# Mutating a minibinder against GrpE

The target was protein GrpE from Acidobacteriota.

Target sequence: MRRKSWDEITVNEEQNKEQNVEPSRETAAAVADEPQAEAIVPVEASNASEELERVKAERDALADRVARLQAEFENARKREARERNDFREFAVAGAVDQFLPVLDNFQLALKSTGSAEQLRTGVELIVKQMEEVLRSLNVQPVETVGTVFDPRVHEALEMVERPDLPDHQVFEEVRRGYKIKERLLRPALVRVVDNPQQKEA

Starting minibinder, 76 residues: DDDDDEIDDIIARAINYLIEVAVLLLGLIFAKFFLDDPDLSPEQRRELRRKIRETRRALREWRRRFARFLREVDDD

The two are predicted to dock like this:
Amino acid sequence: MRRKSWDEITVNEEQNKEQNVEPSRETAAAVADEPQAEAIVPVEASNASEELERVKAERDALADRVARLQAEFENARKREARERNDFREFAVAGAVDQFLPVLDNFQLALKSTGSAEQLRTGVELIVKQMEEVLRSLNVQPVETVGTVFDPRVHEALEMVERPDLPDHQVFEEVRRGYKIKERLLRPALVRVVDNPQQKEA
Amino acid sequence: DDDDDEIDDIIARAINYLIEVAVLLLGLIFAKFFLDDPDLSPEQRRELRRKIRETRRALREWRRRFARFLREVDDD
């Protein structure tokens, strides 16, 4: 331990306590009854015994307070852990709930038959519905065409020679990427300009 | 804070699972619709049936992975 332990203090108190002679005779009843001659206890020994008992009482009170604080801290930690788990479950359920109408519409489309026009219209509606759900969940598309290739958010499918465009510019989005706040959900799949003649002279 | 980052990660993973299943279902819709085309060649028909089988297998695996993910969210 970095400091003296309460156990050392306790041991010392026990040694001092062993030297204390308790006048435990209850025949000190002065009535039937011994006179105060029973109270002949050396003043110095009595003071040392009182100080020892006071220190022990303080040590025990502090130990009890430490034990209570430790229990309270542990209970607070356990409650906080349960609350975090409940919040995680609630957040996941919220995201799922917003997607359920989209999944329902997919299932209806799988059971349906119709013309190519009806299919295209139905898929466009489902795509719009999906985009609205993603937006409500703070999911945004990754910016692609016209930006500089950024491996943090882009994945290059291929490099294509385009002497008419800036080197390392994204010129085509093959697959859309998404992010939520600062977290990447998936990178955008892109084609990137290879124009080595544009290098700084 | 680490706890907020963990919650954001769990939410992001859930959204990714939901996007994945939507993409798989869309692919299944297209494959089933085109399979009904009377002008389809036998070779194109075999390719579409293969795509349907692959997509159905991916959906079964997706269900297992998503169920496991949901249990992991509950267990902590």

Every structure and every effect on binding described here was computed rather than measured.

Mutant 1. Introduced into the starting binder, L26F had no predicted effect on binding. The binder's Leu26, in its first helix, had rested against target Phe106 and Val123; the larger phenylalanine kept both and also reached Ile126 and Val127. This hydrophobic patch apparently had room for a ring but did not reward it, and the starting design remained the incumbent.

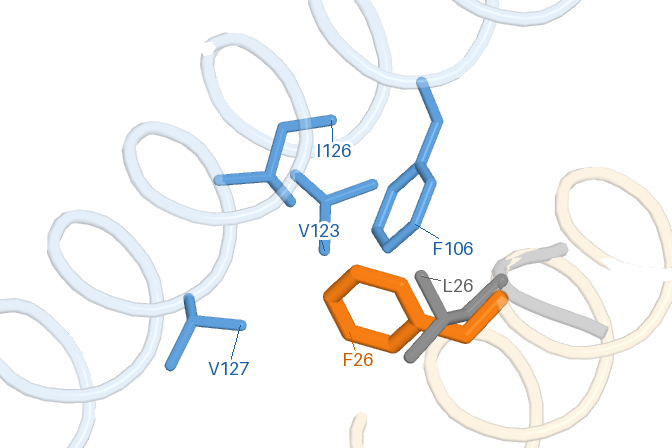
L26F beside target Phe106, Val123, Ile126 and Val127, with the old side chain gray, the new one orange and target residues blue. Only one of the repeated predictions is pictured each time, with dashes for its possible hydrogen bonds; the text goes by what most predictions agree on, which may be fewer bonds.

Mutant 2. Modelling D8Q suggested unchanged binding. Asp8, early in the binder's first helix, had formed a salt bridge with target Lys181, whereas neutral glutamine only grazed target Arg183. The salt bridge therefore seemed dispensable, perhaps because water competes well for charges at the edge of an interface. The incumbent stayed.

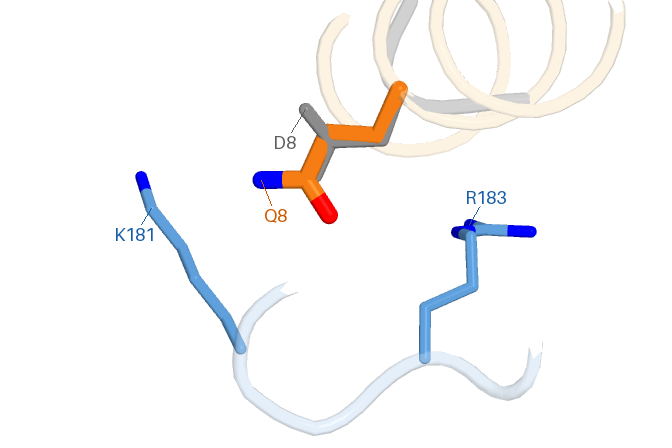
D8Q with target Lys181 and Arg183.

Mutant 3. When D36R was introduced, predicted binding improved. Asp36, at the far end of the binder's first helix, had made no lasting contact. Arginine lay against target Thr113 and hydrogen-bonded to the backbone of Thr113 and Gly114. Loops often leave backbone carbonyls exposed, and a long hydrogen-bond donor plausibly suited them better than a short acid. Elsewhere, binder Val21 and Ala22 gained contact with target Phe99, while a few other contacts lapsed. This mutant became the incumbent.

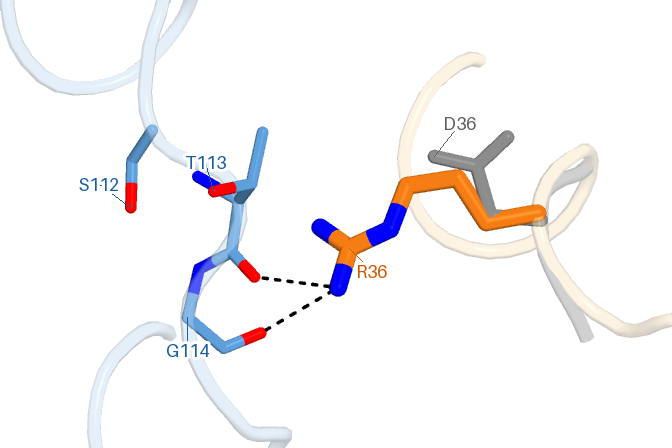
D36R at the target loop formed by Ser112, Thr113 and Gly114.

Mutant 4. With L28I, computed binding suffered. Both leucine and isoleucine at this first-helix position packed against target Leu110, but binder Asp3 lost its salt bridge to target Arg84, and binder Ile7 lost touch with target Arg88. Isoleucine branches closer to the backbone and may have nudged the helix, although the unchanged local contact did not explain the result. The mutation was dropped.

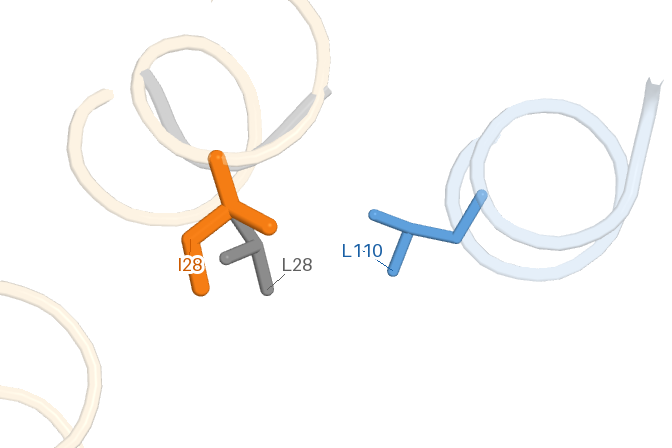
L28I next to target Leu110.

Mutant 5. The pair F30L and F66L was predicted to bind far worse than the incumbent, and no reliable bound arrangement emerged. In the binder's first helix, Phe30 had packed against target Leu119 and Val123; in the second, Phe66 had only brushed target Val96. Shrinking both rings may have left gaps at the interface or between the binder's helices, but the blame could not be assigned to either. Both phenylalanines were retained.

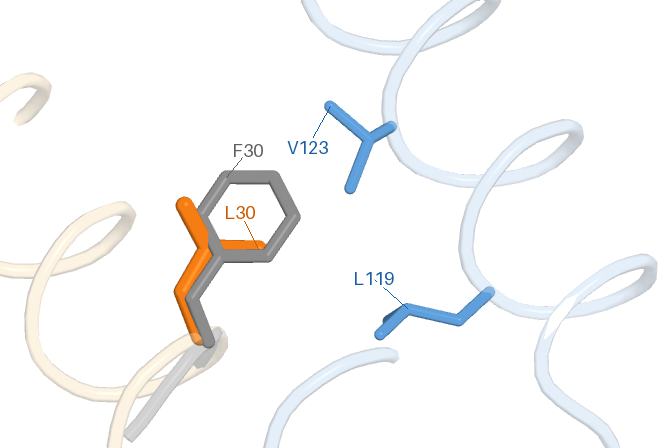
F30L with target Leu119 and Val123.

Mutant 6. Relative to the incumbent, L25F seemed to leave predicted complex formation unaffected. Leu25, in the binder's first helix, had contacted target Phe106, and phenylalanine added Leu103 and Leu110. Meanwhile, binder Ala22 lost contact with target Phe99. As at position 26, touching more hydrophobic residues brought no net benefit, and leucine stayed.

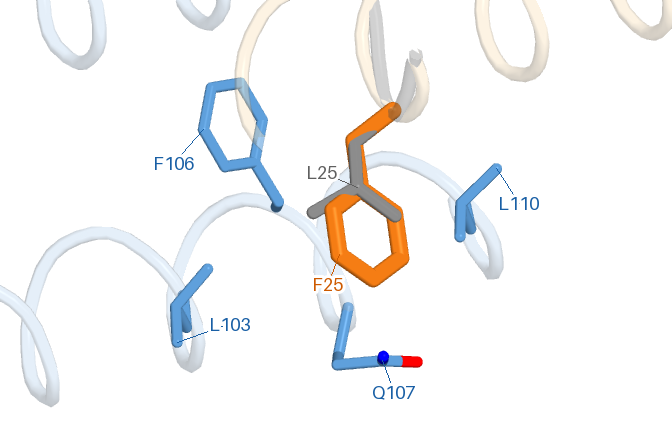
L25F among target Leu103, Phe106, Gln107 and Leu110.

Mutant 7. Introduced into the binder, F69R severely impaired predicted binding, leaving no trustworthy model of the complex. Phe69, in the binder's second helix, had only lightly touched target Val92 in the incumbent, so that contact alone hardly accounted for the loss. A charged side chain may have been costly in these nonpolar surroundings, or the ring may have supported the binder's own fold. The mutant was discarded.

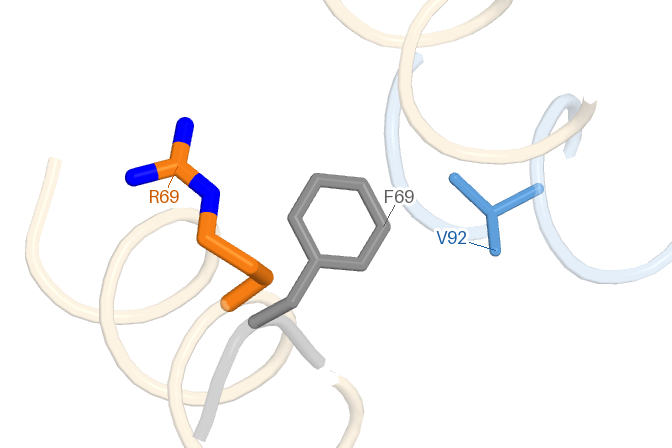
F69R near target Val92.

Mutant 8. Modelling L26I together with D76S suggested binding much like the incumbent's. Binder residue 26 packed against target Phe106 both before and after. At the binder's tail, Asp76 had had no stable partner, and serine just reached target Asn85. Binder Ile29 gained contact with target Leu119, while binder Val73 lost a backbone hydrogen bond to target Arg88. These small shifts may have cancelled out, and the pair was not adopted.

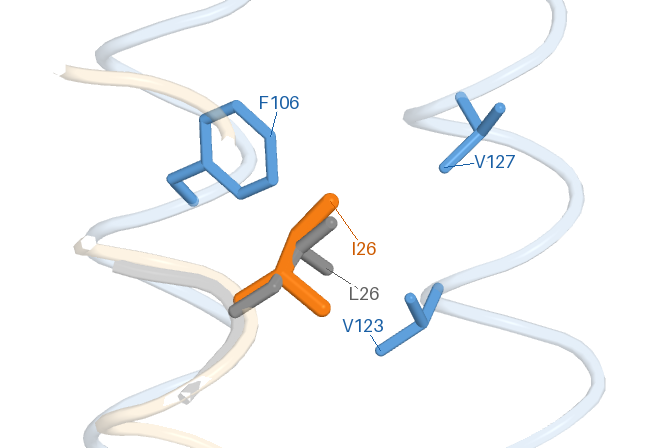
L26I with target Phe106, Val123 and Val127.

Mutant 9. Once L18F was introduced, the binder was expected to bind better. Leu18, midway along its first helix, had packed against target Ala95 and Phe99; phenylalanine packed against Val96 and Phe99 instead. The ring probably filled this hydrophobic site more snugly and offered Phe99 an aromatic partner, even though binder Val21 and Ala22 lost their contacts with that residue. The mutant, carrying L18F and D36R, became the incumbent.

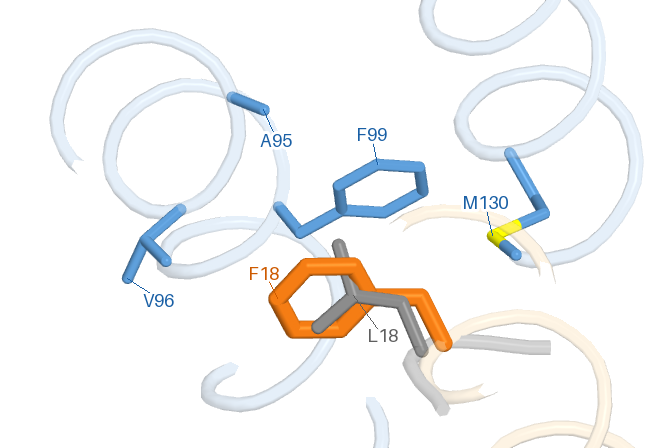
L18F among target Ala95, Val96, Phe99 and Met130.

Mutant 10. As for D9Q, predicted binding was unaffected. Asp9, in the binder's first helix, had lain against target Arg183, and glutamine did the same, implying that a negative charge was not essential here. Elsewhere, binder Asp3 came close to the like-charged target Glu80. The incumbent was kept.

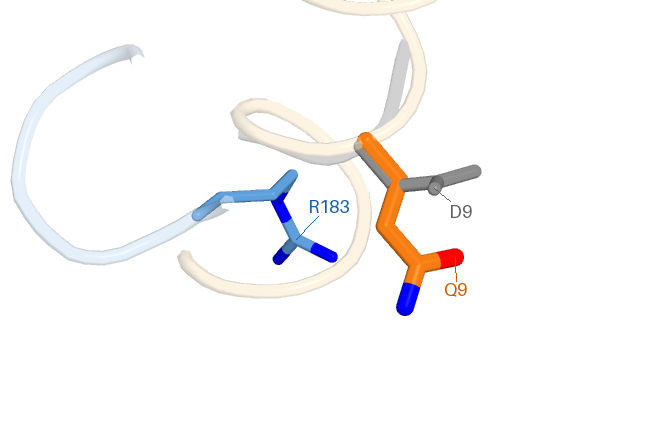
D9Q beside target Arg183.

Mutant 11. Computed binding for D5Q was likely equal to the incumbent's. Asp5, near the binder's amino terminus, had made no consistent contact, and glutamine merely skimmed target Arg183. The position probably faced mostly solvent, where either polar residue would serve. The mutation was not carried forward.

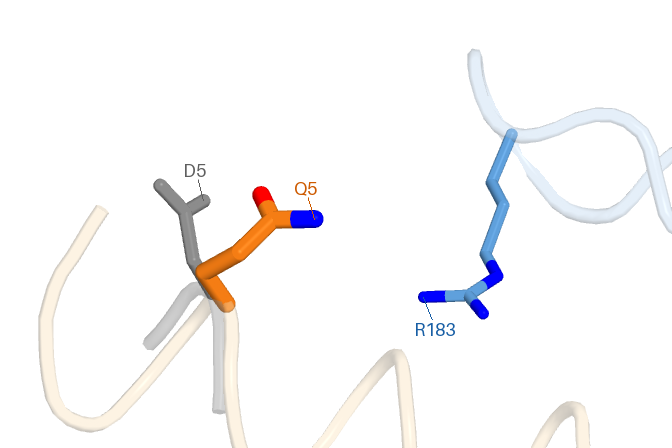
D5Q near target Arg183.

Mutant 12. Compared with the incumbent, D9E appeared neither to favor nor to disfavor the modelled complex. Glutamate kept the charge of binder Asp9 but touched target Arg183 more lightly. Binder Asp5 gained a backbone hydrogen bond with Arg183, and binder Ile7 lost contact with target Phe87. With three polar residues faring alike, position 9 looked tolerant, and aspartate stayed.

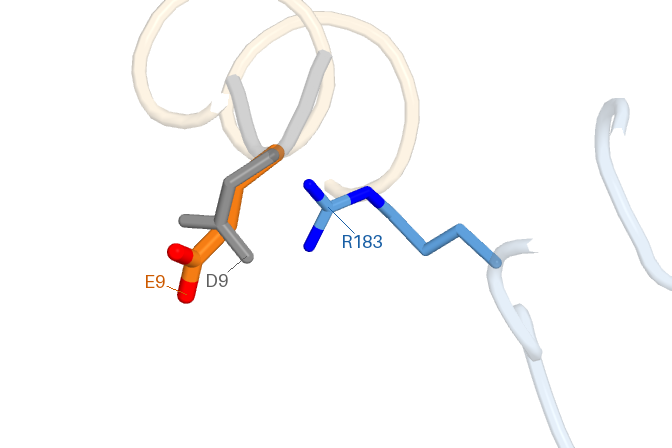
D9E beside target Arg183.

Mutant 13. Introduced into the binder, D8E improved predicted binding. The salt bridge from binder Asp8 to target Lys181 gave way to a glancing touch, so the contacts did not explain the gain. Glutamate generally suits a helix better than aspartate, but so does glutamine, which had made no difference in an earlier background. Combining helix preference with a negative charge near Lys181 may have mattered. D8E joined L18F and D36R in the new incumbent.

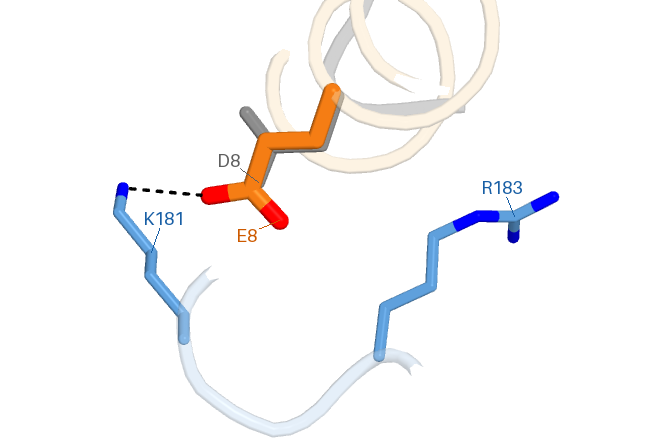
D8E with target Lys181 and Arg183.

Mutant 14. Modelling A14V with L26I, both in the binder's first helix, suggested better binding. Ala14 had had no regular partner, whereas valine lightly touched target Val92, Ala95 and Val96. Leu26 had packed against target Phe106, and isoleucine added Val123. Either could have tightened the hydrophobic fit. L26I had brought no gain alongside D76S, but neither mutation was tried alone, so the credit stayed with the pair. Both entered the incumbent.

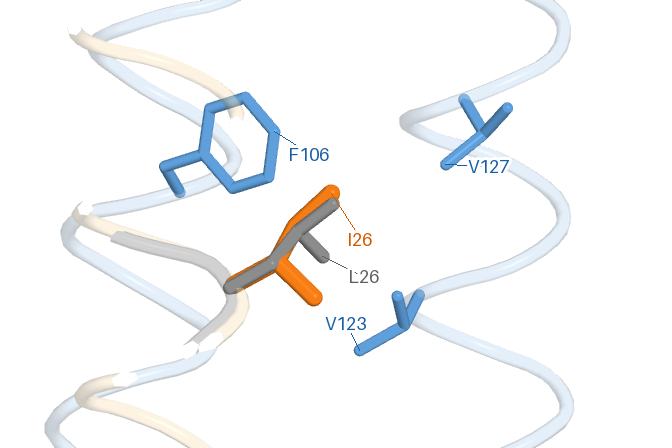
L26I against target Phe106, Val123 and Val127.

Mutant 15. When D74A was introduced, predicted binding stayed about the same. Asp74, ending the binder's second helix, had sat against the like-charged target Glu89; alanine only grazed Glu89 and Asn85. Any relief of repulsion may have been offset by lost packing, or the repulsion may have been weak at this edge. The incumbent stood.

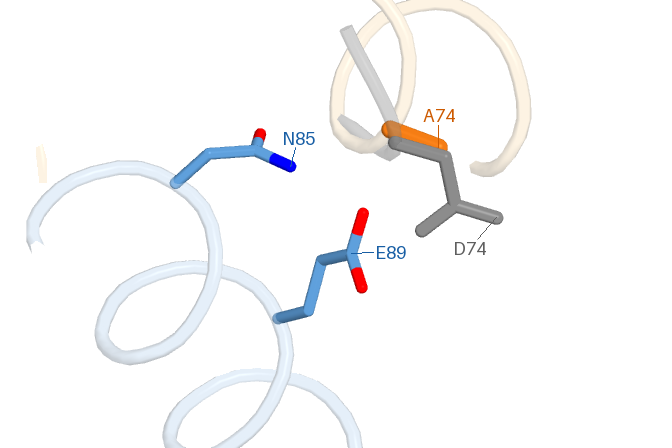
D74A with target Asn85 and Glu89.

The best design overall was mutant 14, carrying D8E, A14V, L18F, L26I and D36R. It was predicted to bind far better than the starting design, and its interface was modelled with confidence.

Final sequence: DDDDDEIEDIIARVINYFIEVAVLLIGLIFAKFFLRDPDLSPEQRRELRRKIRETRRALREWRRRFARFLREVDDD

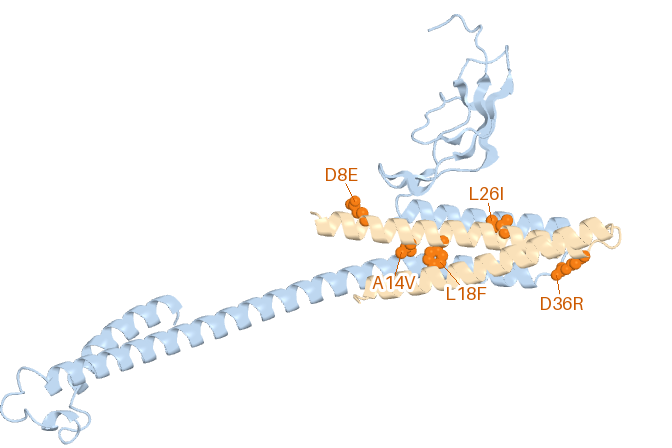
The final complex, with the target pale blue, the binder pale orange and the side chains that differ from the start as orange spheres.

Overall, the predictions favored a long hydrophobic helix face against GrpE. Binder Ile11, Ile15 and Ile19 covered target Ala91, Val92, Leu134, Leu137 and Val139, while an aromatic ring at binder position 18 met target Val96, Phe99 and Leu103. Binder Ala22, Leu25, Ile26 and Ile29 surrounded target Phe106, and binder Phe30 and Phe33 lay against target Leu119. Aliphatic side chains sufficed at binder positions 25 and 26, and valine at 14 was favored in combination with isoleucine at 26.

At the ends, the predictions favored arginine at binder position 36, donating a hydrogen bond to the target's loop backbone (at Ser112 in the final model), and glutamate at position 8. Binder Asp3, Glu6 and Asp9 paired with target Arg84, Arg88 and Arg183, although removing the charge at position 5, 9 or 74 made little difference. The changes to avoid, by these predictions, were isoleucine in place of binder Leu28 and, above all, arginine in place of Phe69 or leucine in place of both Phe30 and Phe66.